A surface that mixes acidic side chains with aromatic rings poses a double problem for a binder. The carboxylates need water or polar partners, while the rings offer nonpolar area to cover, and one small protein has to accommodate both. The site considered here, on immunity protein 8 of a Xanthomonas polymorphic toxin system, is such a surface.

The target sequence: MKARLFGLHSDNWDLKNEQPDDPGCFSEELRAVIGPEDFEGGDNFFIEVCTPGWIKKRHYGPTWGRFMLIVENYDYDEIREFISEYVGSFEGAEWNEIAIKLSRVMSWEFEDYVHSEKNNNS

The starting minibinder, 79 residues long: MSGLSEETLKILRQYGLKFDLVVEIVKKARARGNEGVTVDSVVDKALAKRELFGEKPISEKLLEEFKKAVEEQLKKEEQ

Here is the predicted structure of the unmutated complex.
């Protein structure tokens, strides 16, 4: 089975028709809807799309960079194409197998339930 | 209305609690038989993420109102 990107959304603006005030200095959490290519819809995956300029301004000491997609400037078509091509490069026997692989670069809405059950705290 | 005012929903979003998203996540998990995904567990994950930025804890009353509203909406969508 193969994965497909069904949609890419932001809570703060219309990604296609709007852009940040400074395309070279921004950060935005995006919600990617990804699922099996033959399905109607999928699961939510979260990515912080940001620029080096924004990261530099943030300067709160050491910070993990997990789930970041680093871009030079805001360009919706470039961001969507990059995510879509990355998602489409995965194959697996079952959806959860693919979703676990995607979770290495995106925050999968169900990731903590798989890992939490394996790593139960004492 | 669905039991929560627009101002209450705005405050909840500041804590990372997005009503429509939580409903969607739990509804999808229930349809798949994923018993580990509950309103409580999705809310706990969202709050833990926001607490990393030094934000004040959400009041227990507001949190219970949110959870109750989510459960009521899930009930409506399951019929």
């Amino acid at each position: 089975m193969k994965a497909r990107l069904f949609g890419l959304h932001s809570d703060n603006w219309d990604l296609k028709n709007e852009q940040p005030d400074d395309p070279g200095c921004f950060s935005e959490e995006l919600r990617a809807v990804i699922g099996p290519e033959d399905f109607e819809g999928g699961d939510n995956f979260f990515i912080e799309v940001c620029t080096p300029g924004w990261i530099k301004k943030r300067h709160y000491g050491p910070t993990w960079g997990r789930f970041m997609l680093i871009v030079e400037n805001y360009d919706y078509d470039e961001i969507r194409e990059f995510i879509s091509e990355y998602v489409g490069s995965f194959e697996g026997a079952e959806w959860n197998e693919i979703a676990i692989k995607l979770s290495r670069v995106m925050s999968w809405e169900f990731e903590d339930y798989v890992h939490s059950e394996k790593n139960n705290n004492s | 209305m669905s039991g929560l005012s627009e101002e209450t929903l705005k405050i909840l979003r500041q804590y990372g609690l997005k009503f429509d998203l939580v409903v969607e996540i739990v509804k999808k998990a229930r349809a798949r038989g994923n018993e580990g995904v509950t309103v409580d567990s999705v809310v706990d994950k969202a709050l833990a993420k926001r607490e990393l930025f030094g934000e004040k804890p959400i009041s227990e009353k507001l949190l219970e109102e949110f959870k109750k509203a989510v459960e009521e909406q899930l009930k409506k969508e399951e019929q």

All structures and outcomes were computed rather than measured, with each change in binding reflecting how a predictive model judged that variant's interface.

Trial 1 made S41M in the binder's third helix, where serine lay against target Y113 and hydrogen-bonded to it through both side chain and backbone. Predicted affinity stayed about the same. Methionine kept the packing and the backbone bond, suggesting that the hydroxyl was dispensable. The starting design was retained.

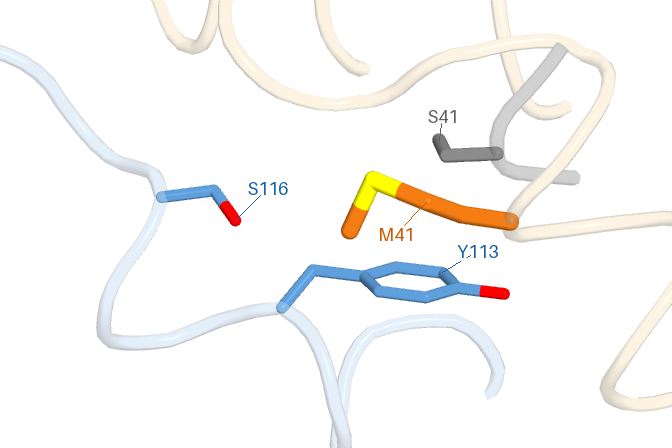
S41M beside target Y113 and S116, with the old side chain in gray, the new one in orange and target residues in blue. Only one of the repeated predictions is pictured each time, with dashes for its possible hydrogen bonds; the discussion ignores those that don't recur across predictions.

In trial 2, L21M replaced a second-helix leucine that rested on F46, in a target strand. The variant ranked worse. It could not be placed confidently on the target, so any preference for leucine's branched shape over flexible methionine remained a guess.

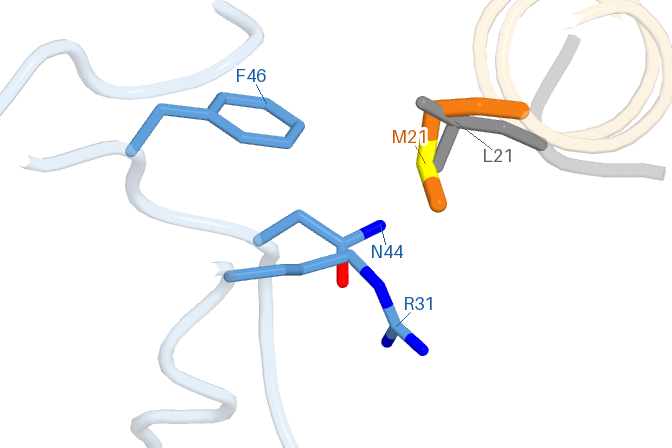
L21M with target R31, N44 and F46.

Trial 3 introduced N34Y in a binder loop, where asparagine had no consistent partner on the target. The modelled interaction got stronger, making this the best design so far. Tyrosine hydrogen-bonded to target N96 and packed against F110 and Y113, its ring and hydroxyl apparently suiting an aromatic patch with a polar edge. The binder also shifted, bringing its K45 to target E111 and its F53 to E48, while its I25 and V37 left F110.

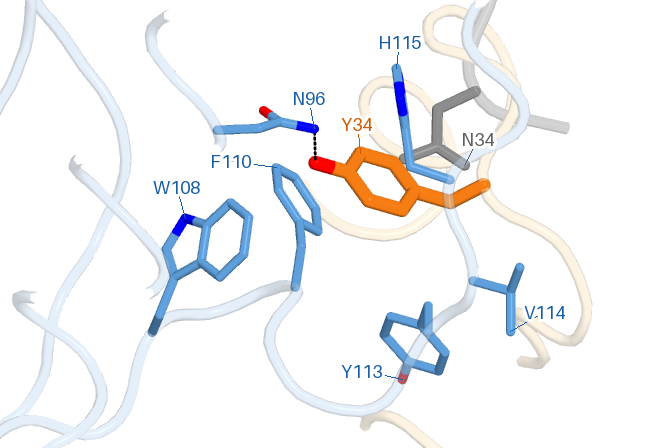
N34Y among target N96, F110, Y113 and their neighbors.

Trial 4 combined E35F/K49L. Binder E35, in the loop, had only grazed target Y113, while K49 in the third helix leaned on F46. The ranking hardly moved, and neither mutation was kept. F35 packed against target V114 and S116 and formed a backbone hydrogen bond with V114, while L49 met F46, F67 and S107. The added contacts did not explain the flat result.

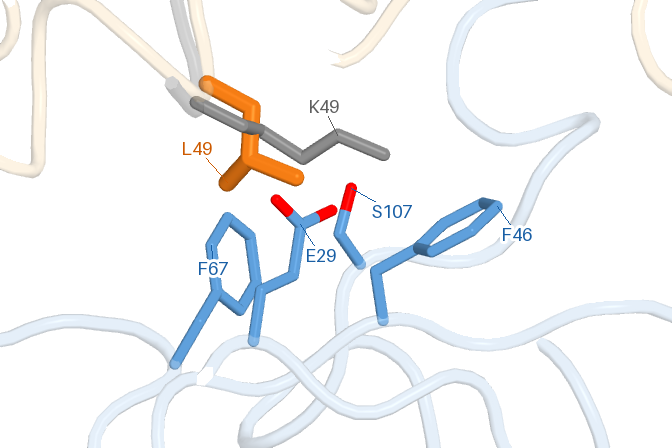
K49L near target E29, F46, F67 and S107.

A29I, in trial 5, altered a second-helix alanine that sat against target F110. It was strongly disfavored by the calculation, and no reliable bound arrangement emerged. Isoleucine was probably too bulky for the space between helix and ring.

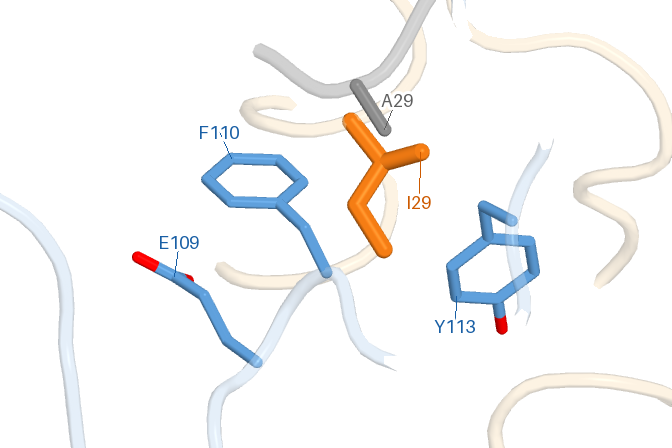
A29I with target E109, F110 and Y113.

Trial 6 paired Y34E/G54D, replacing the tyrosine that engaged target N96, F110 and Y113 and a loop glycine that brushed R58. Predicted affinity decreased. E34 scarcely reached N96 and V114, D54 found no lasting partner, and the binder shifted, breaking the salt bridge from its K45 to target E111. Losing the ring was a likely cause, though the two mutations were not separated, and both added negative charge near an acidic target.

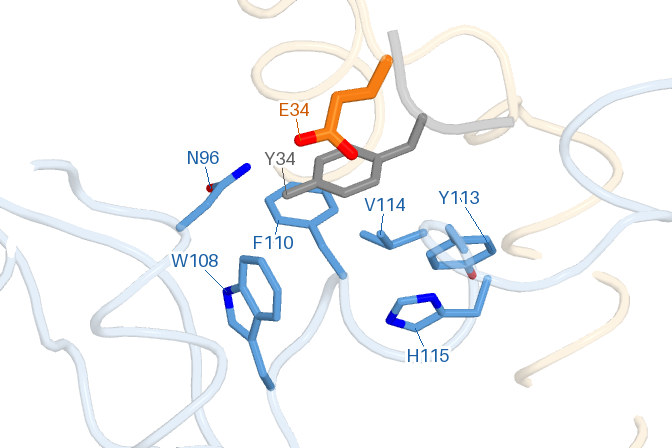
Y34E among target N96, F110, Y113 and V114.

Trial 7 tested V42Y in the third helix, where valine made only glancing contact with target Y113. The modelled interaction got weaker. Y42 hydrogen-bonded to Y113 through its backbone, but its ring gained no packing, and binder K45 lost its salt bridge to target E111. The larger side chain may have disturbed that neighboring arrangement.

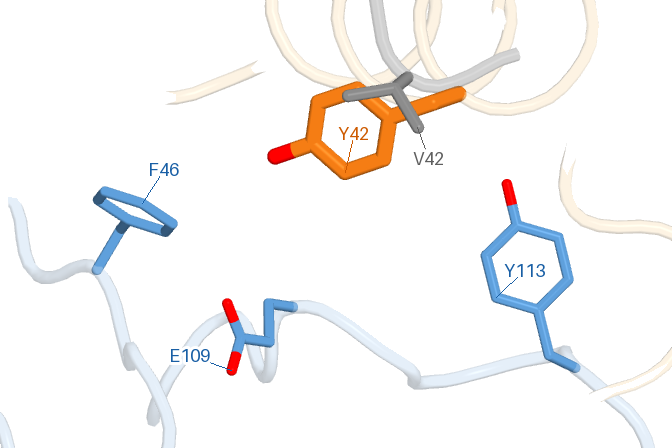
V42Y beside target F46, E109 and Y113.

In trial 8, F53Y added a hydroxyl to a binder loop residue lying against target E29 and E48. The calculation was essentially indifferent, so phenylalanine stayed. Tyrosine kept E48 and exchanged E29 for R58, apparently an even trade.

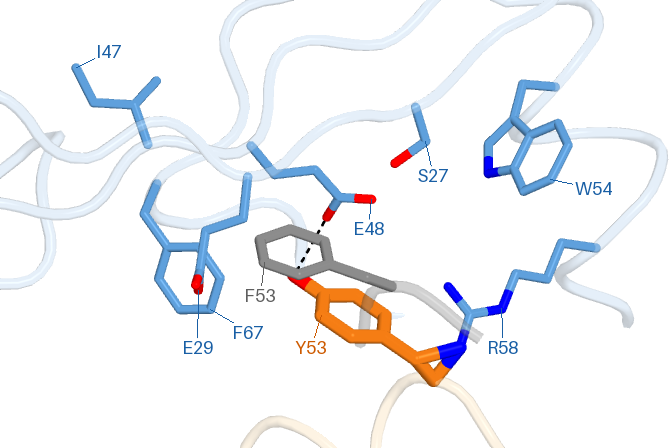
F53Y with target E29, E48, R58 and nearby residues.

Trial 9 made L52E/F53Y in the same loop, where leucine skimmed target R58, T63 and F67 and phenylalanine contacted E29 and E48. This variant ranked about level with the best design so far and was set aside. Neither new residue held a steady contact, although binder I25 gained target F110 and binder E35 gained S116. Either the loop contributed little or those gains compensated.

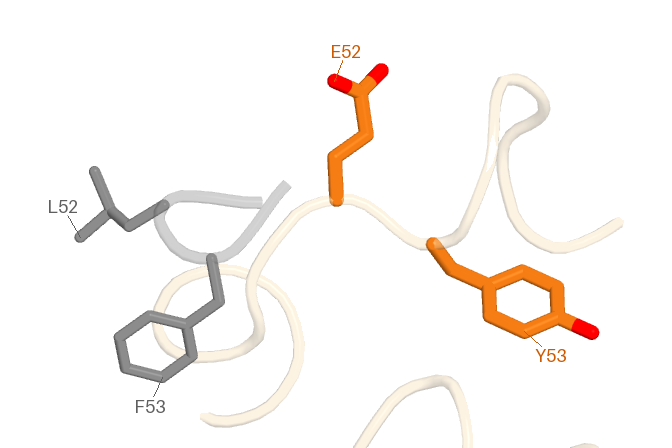
L52E/F53Y, with the old binder laid onto the new pose and no target residue close enough to draw.

Trial 10 tried A29V at the alanine facing target F110. Predicted affinity fell sharply, and the model could not settle on a bound pose. Valine is smaller than isoleucine but also branches next to the backbone, so it too may have crowded the ring or strained the helix.

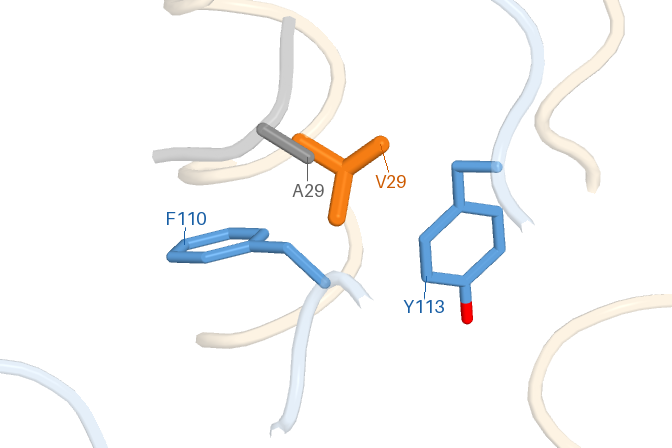
A29V next to target F110 and Y113.

G36Y/F53H, in trial 11, changed a loop glycine at the fringe of target Y113 and the phenylalanine on E29 and E48. The modelled interaction was about as strong as before, and the pair was not carried forward. Y36 packed against Y113, while H53 made only faint contact with target E48, R58 and Y60. A gain may have offset a loss, or both may have mattered little.

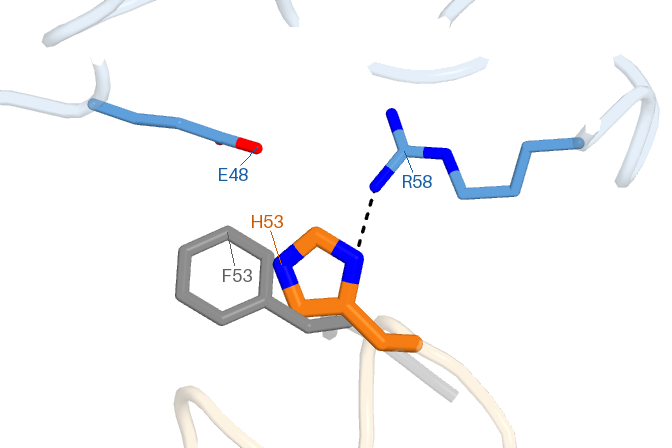
F53H near target E48 and R58, with the old binder laid onto the new pose.

Trial 12 made K49R at the third-helix lysine resting on target F46. The calculation favored it, and it joined N34Y in the best design so far. Arginine kept the F46 contact and formed a salt bridge with target E29. Its long side chain and flat, charged end probably let it serve ring and carboxylate together, which the earlier leucine could not do and lysine had not done in this pose.

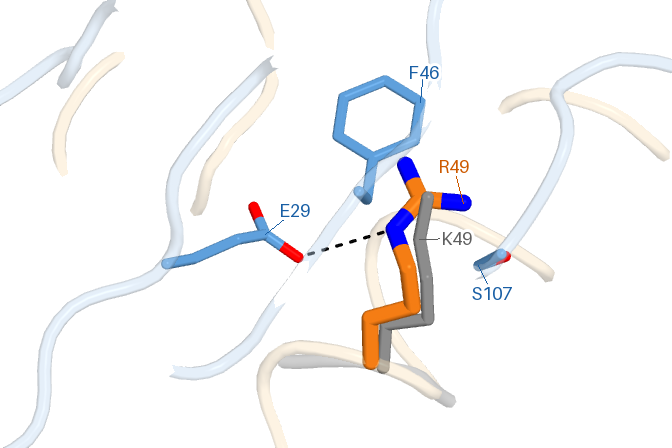
K49R with target E29, F46 and S107.

Trial 13 combined G16D/F53I. The loop glycine had lightly touched target D11, and the phenylalanine by now lay across S27, E28, E29 and E48. Predicted affinity was little changed, so neither mutation was adopted. D16 sat close to the like charges of target D11 and E29, while I53 packed against E48, W54 and M68, and binder R50 gained a salt bridge to E48. Repulsion may have cancelled the benefit of the new contacts.

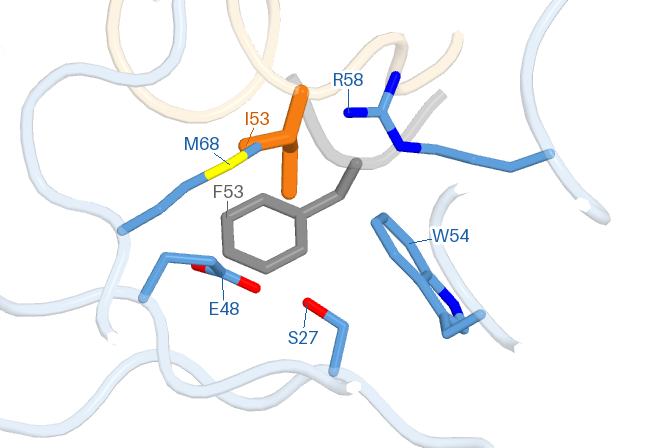
F53I near target E48, W54 and M68, with the old binder laid onto the new pose.

In trial 14, R32Y replaced a second-helix arginine that formed a salt bridge with target D43 and bonded through its backbone to H115. The variant ranked about the same, and arginine remained. Tyrosine preserved the backbone bond and packed against target F110, which perhaps made up for the lost charge pair.

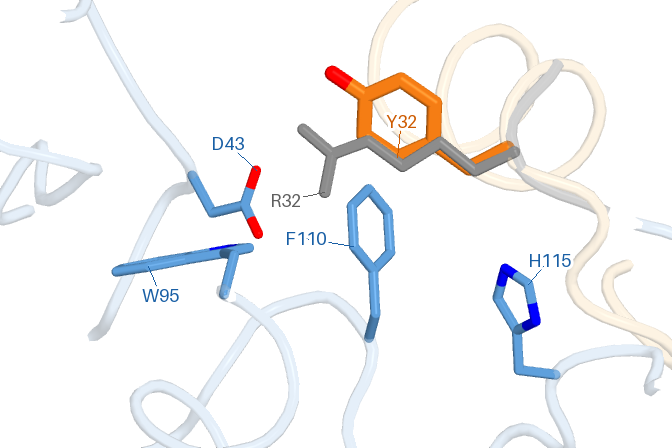
R32Y with target D43, W95, F110 and H115.

Trial 15 made A29G, removing the methyl group that touched target F110. The design ranked better, and the mutation was kept. Glycine had only marginal contact with F110, while binder I25 gained packing against target E109. Glycine usually costs helix stability, but together with the valine and isoleucine results, this suggested that room for the ring mattered more.

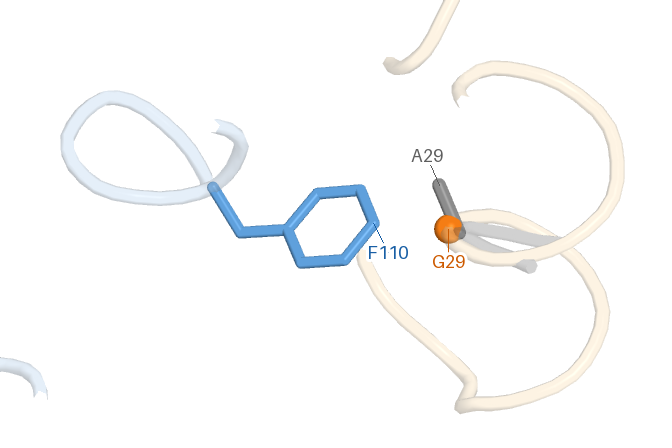
A29G facing target F110.

Trial 16 brought K18N/G54I into two binder loops. Lysine had packed against target D11 and formed a salt bridge with it, while also lying near the positive R31, and glycine had just reached R58. Predicted affinity increased, and both mutations were retained. N18 kept the packing and hydrogen-bonded to D11, I54 bonded through its backbone to R58, and binder K45 gained a hydrogen bond to the backbone of target E111. Relief of charge repulsion and a better-seated loop were both plausible reasons, but neither mutation was tested alone.

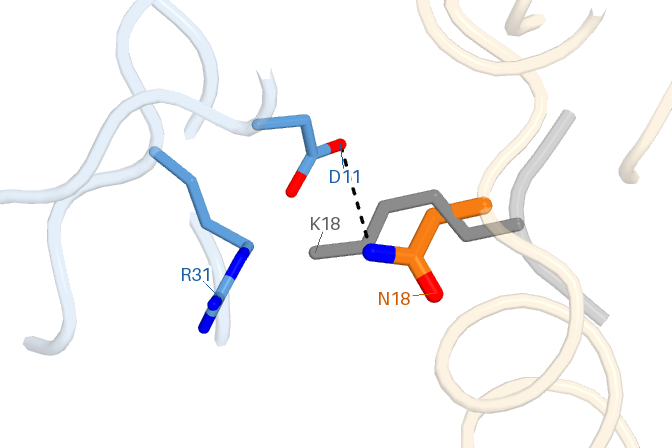
K18N with target D11 and R31.

The best design overall carried K18N/A29G/N34Y/K49R/G54I. It ranked far better than the start, and its interface was predicted with confidence.

Its sequence: MSGLSEETLKILRQYGLNFDLVVEIVKKGRARGYEGVTVDSVVDKALARRELFIEKPISEKLLEEFKKAVEEQLKKEEQ

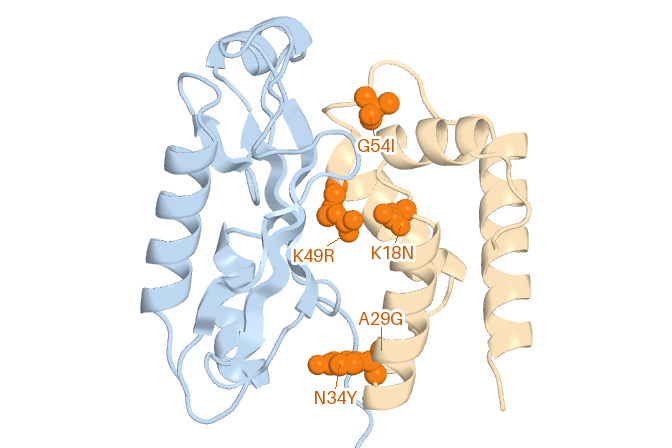
The whole final complex, with the target in pale blue, the binder in pale orange and side chains that differ from the start as orange spheres.

For this target, the predictions favored a binder fitted closely around the loop bearing F110 and Y113. That meant glycine at binder position 29, apparently to leave room, and tyrosine at 34 to cover both rings and hydrogen-bond to target N96. Against target F46, they favored leucine at binder position 21 and arginine at 49, which also paired with target E29. Binder K28, R32 and K45 supplied positive charge to target D43, E109, E111 and D112, although tyrosine served about equally at 32. Asparagine at 18 and isoleucine at 54 were favored as a pair, while positions 41 and 53 tolerated change. The choices to avoid, by these calculations, were branched side chains at 29 above all, along with methionine at 21, tyrosine at 42, and acidic residues at 34 and 54 together.